Engineer: The target is a bacterial DNA-binding transcriptional regulator of the MarR family. Its site is a mostly helical surface of nonpolar side chains, with some polar residues and stretches of loop. The starting design is a 75-residue minibinder.

Target sequence: MSAPSRIGEVMALDRLVHEPARLLILAVLANAKEVEFGFLEQVSGLSKGNLSSHMSKLEAGGLIEVKKSFRGKRPLTELRITTAGRKALADYRQRLAAVMQELPDTPATRKS

Starting binder sequence: SPAEVREIRRSIRRTAYEEVERRGVPISPDTLEFIIAVVQFVVLHGFEQHRPSVEQSKARGERLLDVFLTPIENQ

Predicted starting complex, target first:
């Protein structure tokens, strides 16, 4: 785990978390109790289908919980982060910080 | 362009520090830097993929920062 540890840590970034839409969802939920799907649609700029797909992946991974209900006749979908989601996000944060600190360039943001 | 990317990154960072100071948010420097990194990652990915204007990208960054710096209670 010596010199390859930097590359190994980049490769160990949780692929479920290392996706712009899913990272945004988790980070927003980590700072809130519950968040409506419509709010996430607005802030993410993703289509309902794309956002719903990311939600399903996070839910299947156990990182969020999804509650479907109604407010009057209007369907209501609310999300909250789980304990596992908080740990996954915290672990991602630590690994990302380690990668950024040890690299002379910015390979995670490398431009062509 | 690289100049547009730099402008968007700088705007997000500047806005984050200005809003923390203005609002008096009790936030650690490490947490604030992580929030900035997340917002930059999200905004710049969208910028490269969909090419909205620089102004639209800055506005998106401001909205995302507002989410992280304000409790979500009106949902």

How do they fit together?

Analyst: All the structures and binding outcomes here are computational estimates, with no measurement behind them. On the binder's second helix, F34 lies against target L89 and R93, while V38, F41, V42 and H45 cover the area around target P20, L23 and L24. The third helix sets L64, V67, F68 and I72 against a patch that includes target A27, V28, A32 and F39. Each candidate is compared with the parent, the best design up to that point.

Engineer: What comes of F to Y at position 34 of the binder?

Analyst: Predicted affinity is lower. The parent's phenylalanine rests against target L89 and R93, but the tyrosine candidate cannot be placed reliably. Tyrosine adds only a hydroxyl, so this spot may lack the room or a polar partner for it.

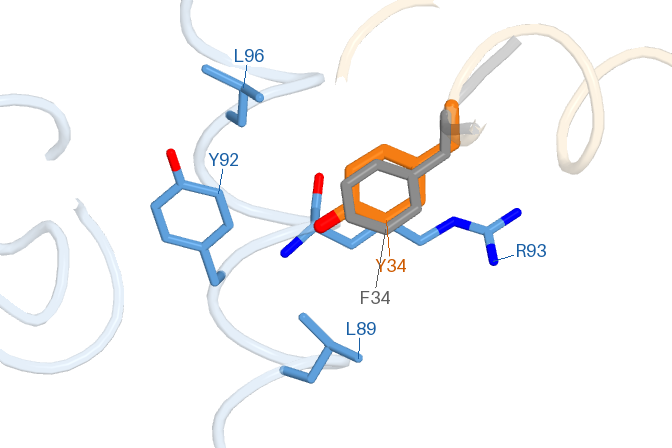
F to Y at position 34 is overlaid on the parent's pose, with the old side chain gray, the new one orange, and target L89, Y92, R93 and L96 blue. Here and below, any dashes link polar atoms that lie close in one sampled model; the text goes by what most predictions agree on, which may be fewer bonds.

Engineer: And F to W at position 68, on the third helix?

Analyst: That candidate is expected to be a weaker binder. F68 meets target L24, A27 and V28, all nonpolar. With tryptophan the binding arrangement is uncertain, though its larger ring system plausibly crowds that helix face.

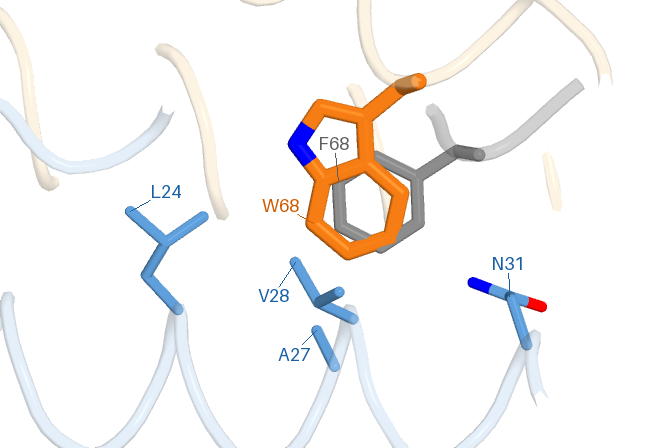
F to W at position 68 appears with target L24, A27, V28 and N31.

Engineer: How about F to M at position 34?

Analyst: Predicted affinity decreases, and there is no dependable picture of where methionine sits. It is nonpolar but flexible, which suggests that hydrophobicity alone does not replace a flat, rigid ring against target L89 and R93.

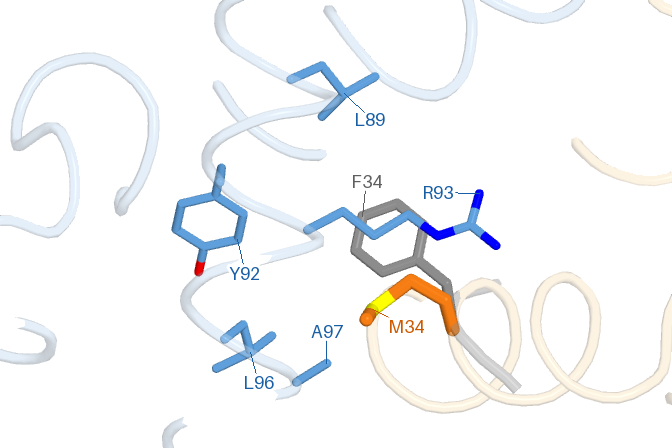
F to M at position 34 is laid onto the parent's pose near target L89, Y92, R93 and L96.

Engineer: What does F to D at position 34 do?

Analyst: The swap is predicted to diminish binding. An acid beside target R93 might seem attractive, but no trustworthy complex emerges to show a salt bridge. Arginine also has a long hydrocarbon stem, and short, charged aspartate probably covers that stem and target L89 poorly.

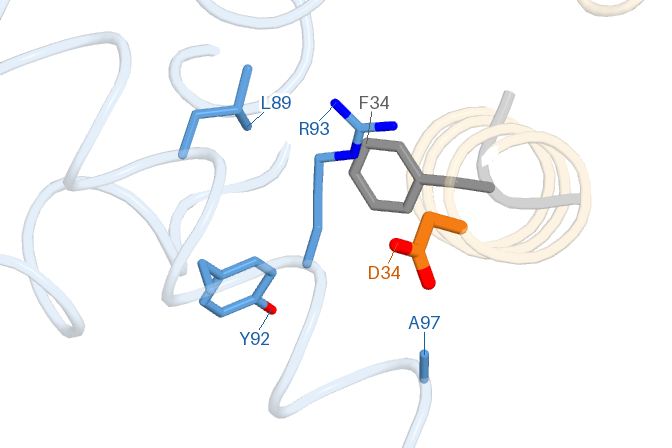
F to D at position 34 is shown among target L89, Y92, R93 and A97.

Engineer: Farther along the second helix, what about H to W at position 45?

Analyst: This candidate has lower predicted affinity. Histidine leans on target P20, whereas the tryptophan version has no well-defined placement. Aromatic rings often sit well against proline, but this one may be too bulky for the space.

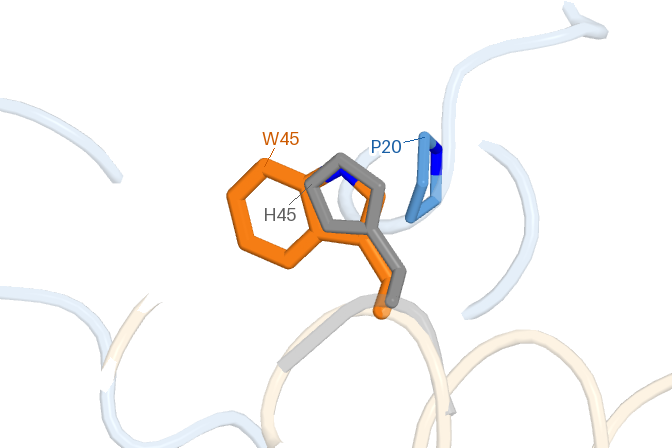
H to W at position 45 is superimposed on the parent's pose beside target P20.

Engineer: How does F to V at position 68 fare?

Analyst: Predicted affinity is about the same, so the parent stays. Valine keeps target V28 but no longer reaches L24 or A27, and the binder shifts. Binder V38 picks up target A27, binder P71 meets target A32, and binder I72 moves from A32 to target N31. Meanwhile, binder T31 loses its hydrogen bond to target R93, and binder V42 leaves target L24. The gains and losses seem to cancel.

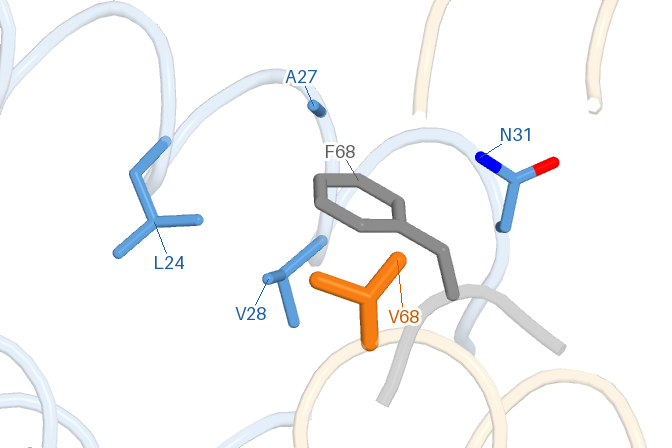
F to V at position 68 is drawn with target L24, A27, V28 and N31.

Engineer: And F to H at position 68?

Analyst: It is expected to be a weaker binder. Its placement is unresolved, so the reason is an inference: histidine brings polar nitrogens to target L24, A27 and V28, whose side chains cannot hydrogen bond with them.

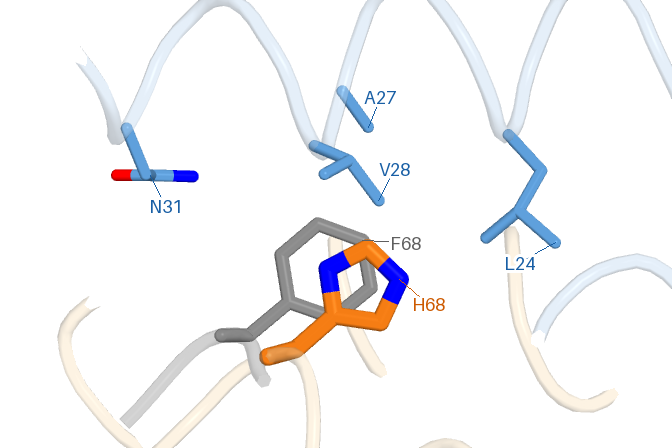
Target L24, A27, V28 and N31 accompany F to H at position 68.

Engineer: What happens with F to E at position 34?

Analyst: Predicted affinity decreases. Glutamate reaches farther than aspartate, yet it too gives no reliable bound arrangement. The chance of pairing with target R93 apparently does not make up for losing the ring's nonpolar contact.

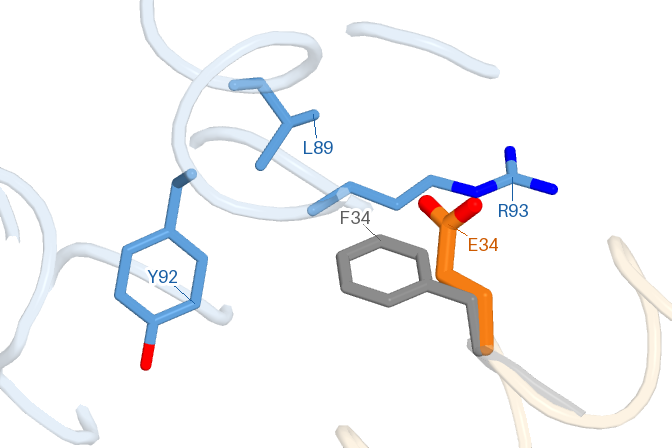
F to E at position 34 is overlaid on the parent's pose with target L89, Y92 and R93.

Engineer: What about D to E at position 30, early in the second helix?

Analyst: Predicted affinity is essentially unchanged, and the swap is not kept. Both residues hydrogen bond to target R93 through the binder's backbone, so a longer side chain of the same charge may matter little. Binder V42 loses touch with target L24, at no evident cost.

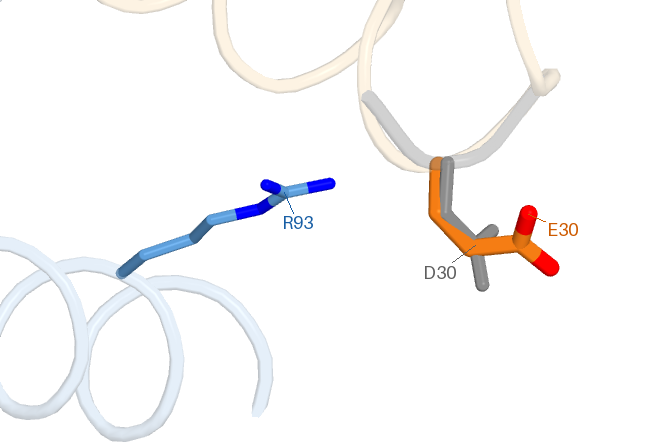
D to E at position 30 is shown beside target R93.

Engineer: And D to I at position 30?

Analyst: That is predicted to diminish binding. The complex is too uncertain to say whether the backbone bond to target R93 survives. Since glutamate is tolerated, negative charge may help here, either by complementing the arginine or by stabilizing the start of the helix.

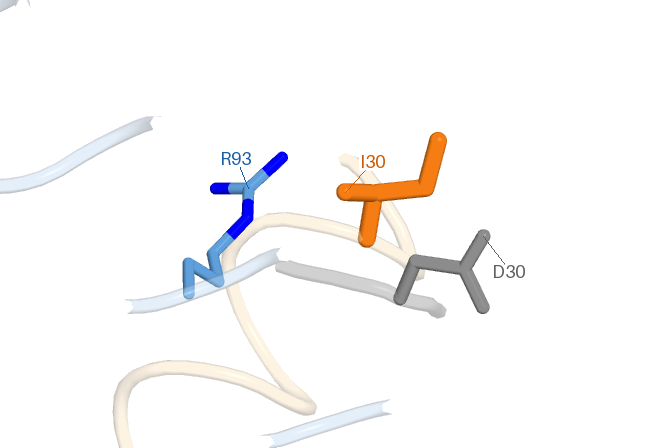
Target R93 is drawn next to D to I at position 30.

Engineer: What comes of F to L at position 68?

Analyst: Predicted affinity is much higher, and this candidate becomes the parent. Leucine gives up target L24 but keeps A27 and V28, and the backbones of binder L68 and T70 now hydrogen bond to target N31. A medium-sized aliphatic side chain may let the helix settle more closely than the rings do, while filling space that valine cannot.

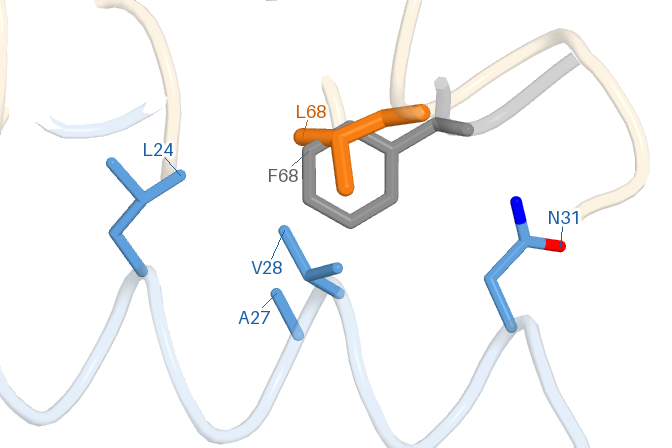
F to L at position 68 appears with target L24, A27, V28 and N31.

Engineer: With L68 in place, how does F to I at position 41, on the second helix, fare?

Analyst: Predicted affinity increases, so I41 is carried forward too. In the parent, phenylalanine spreads across target H18, E19, P20 and L23. Isoleucine confines itself to the nonpolar P20 and L23, and binder V42 loses its contact with P20. A smaller footprint does not itself explain the gain, but the compact side chain may fit better without pressing on polar neighbors.

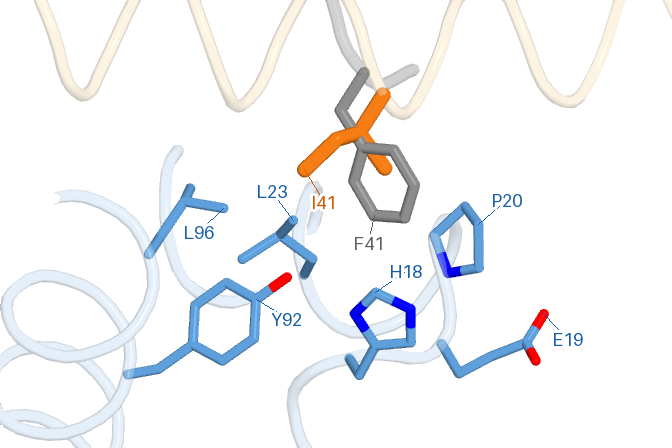
F to I at position 41 is shown with target H18, E19, P20, L23, Y92 and L96.

Engineer: What does R to A at position 9, on the first helix, do?

Analyst: It leaves predicted affinity about level. Neither arginine nor alanine makes a consistent target contact in this background, which fits the lack of effect. The parent keeps R9.

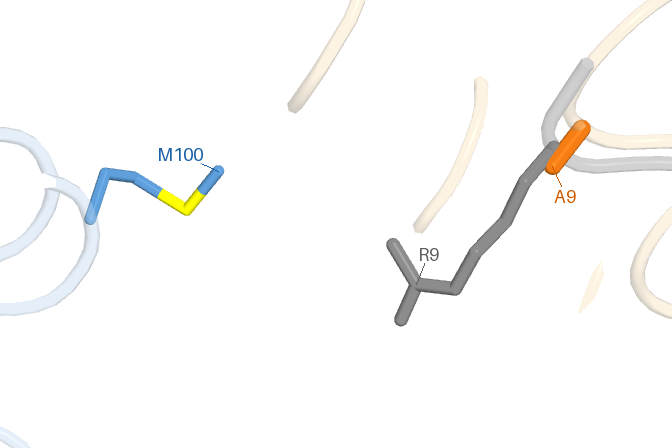
R to A at position 9 is drawn with target M100.

Engineer: And P to L at position 71, late in the third helix?

Analyst: This swap is predicted to boost binding, and it joins L68 and I41 in the parent. Proline only grazes target N31, whereas leucine lies against both V28 and N31, plausibly extending the nonpolar coverage beside binder L68. The surroundings rearrange as well. Binder V67 and T70 lose their backbone hydrogen bonds to target N31, binder Q75 gains a hydrogen bond to it, and binder I72 moves there from target A32. Farther off, binder R13 forms a salt bridge with target D105, so the benefit may not all be local.

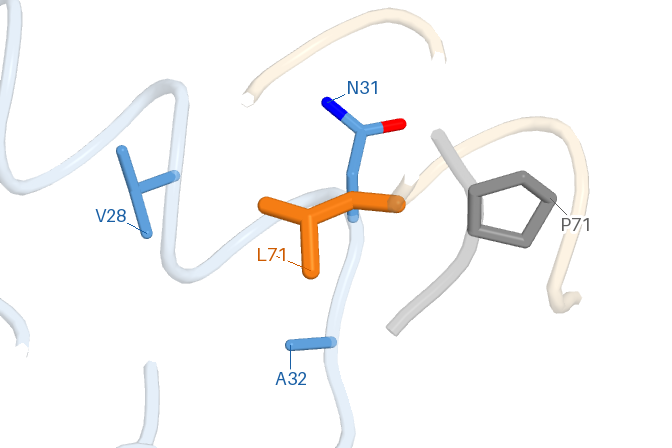
P to L at position 71 is shown beside target V28, N31 and A32.

Engineer: How about Q to K at position 40, on the second helix?

Analyst: Predicted affinity hardly moves, and the parent stands. Glutamine hydrogen bonds to D105, in a target loop. Lysine could in principle pair with that acid, but it finds no lasting contact, and binder R13 loses its bridge to D105 too. These polar links may contribute little, as is common where water competes for them.

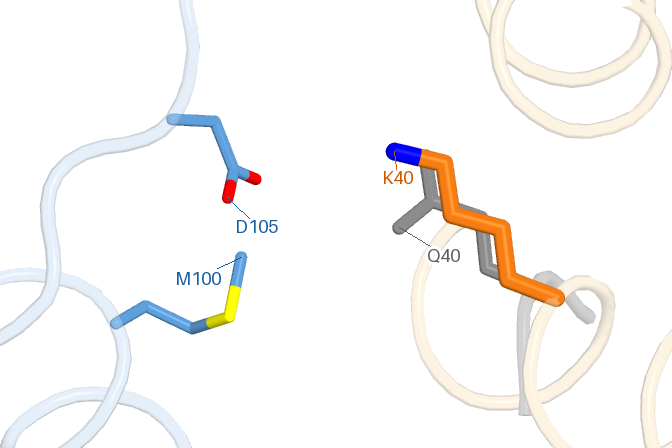
Q to K at position 40 appears with target M100 and D105.

Engineer: What does R to A at position 9 do in this parent?

Analyst: Again there is no appreciable change in predicted affinity, and R9 stays. This time the arginine has a salt bridge with target D105 to lose. Alanine touches target P107 instead, and the bridge from binder R13 also disappears. Either the new contact compensates or the bridges are worth little.

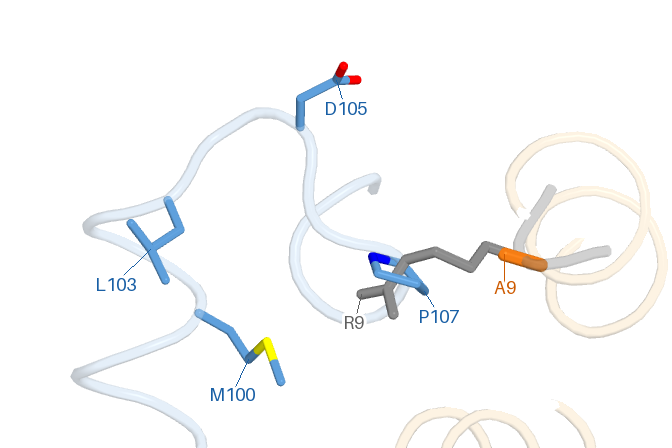
R to A at position 9 is shown with target M100, L103, D105 and P107.

Engineer: And R to K at position 6, also on the first helix?

Analyst: The candidate is expected to bind about as well as the parent and does not replace it. Arginine just brushes target P107, and lysine keeps the charge without any persistent contact. The bridge from binder R13 to target D105 drops out here as well, again with no clear penalty.

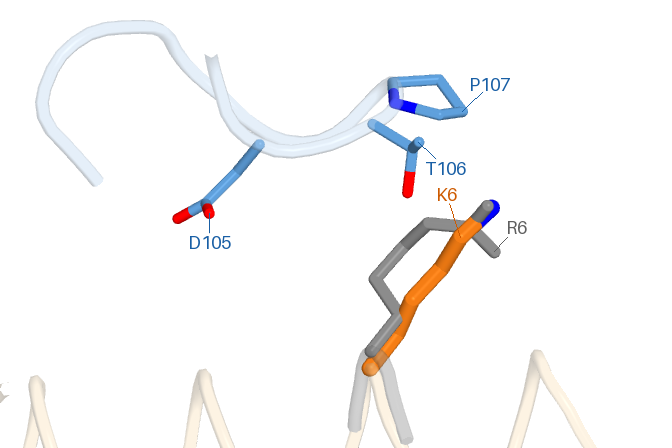
R to K at position 6 is drawn with target D105, T106 and P107.

Engineer: What happens with I to S at position 41?

Analyst: Predicted affinity is far lower, so I41 stays. In this parent, isoleucine nestles among target P20, L23 and L96, while serine scarcely reaches P20. Binder V42 gains contact with P20, and binder R13 loses its bridge to target D105. That bridge also vanishes in neutral candidates, so the likelier cause is the nonpolar space that a small, polar serine leaves unfilled.

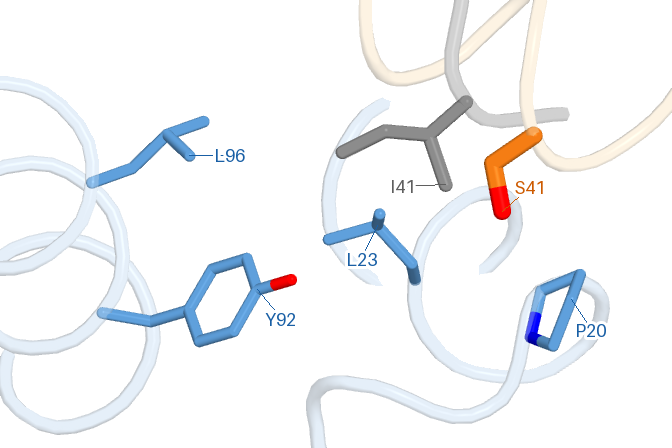
I to S at position 41 is shown among target P20, L23, Y92 and L96.

Engineer: Which design comes out best overall?

Analyst: The one combining F to L at position 68, F to I at position 41 and P to L at position 71. Its predicted affinity is much higher than the starting design's, and its interface is modelled with confidence.

Final binder sequence: SPAEVREIRRSIRRTAYEEVERRGVPISPDTLEFIIAVVQIVVLHGFEQHRPSVEQSKARGERLLDVLLTLIENQ

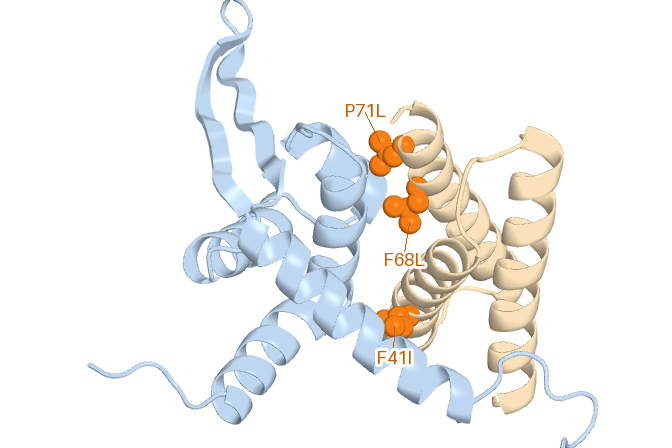
The whole final complex has the target in pale blue and the binder in pale orange, with the side chains that differ from the start as orange spheres.

Engineer: So what does this target want from a binder?

Analyst: The predictions favor well-fitted nonpolar side chains on the second and third helices. That means leucine at binder position 68 against target A27 and V28, leucine at 71 against target V28 and N31, and isoleucine at 41 among target P20, L23 and L96. Position 34 favors phenylalanine over every alternative tried, against target L89, R93 and L96. Histidine is preferred to tryptophan at 45, and either acid to isoleucine at 30.

Binder A37, V38, V42, L64, V67 and I72 add packing, and T31, R60 and Q75 add hydrogen bonds, though no swap tests their importance. The polar links to target D105 appear dispensable. The predictions argue against a ring at 68, against serine or phenylalanine at 41, and against trading the ring at 34 for an acid merely because a target arginine is nearby.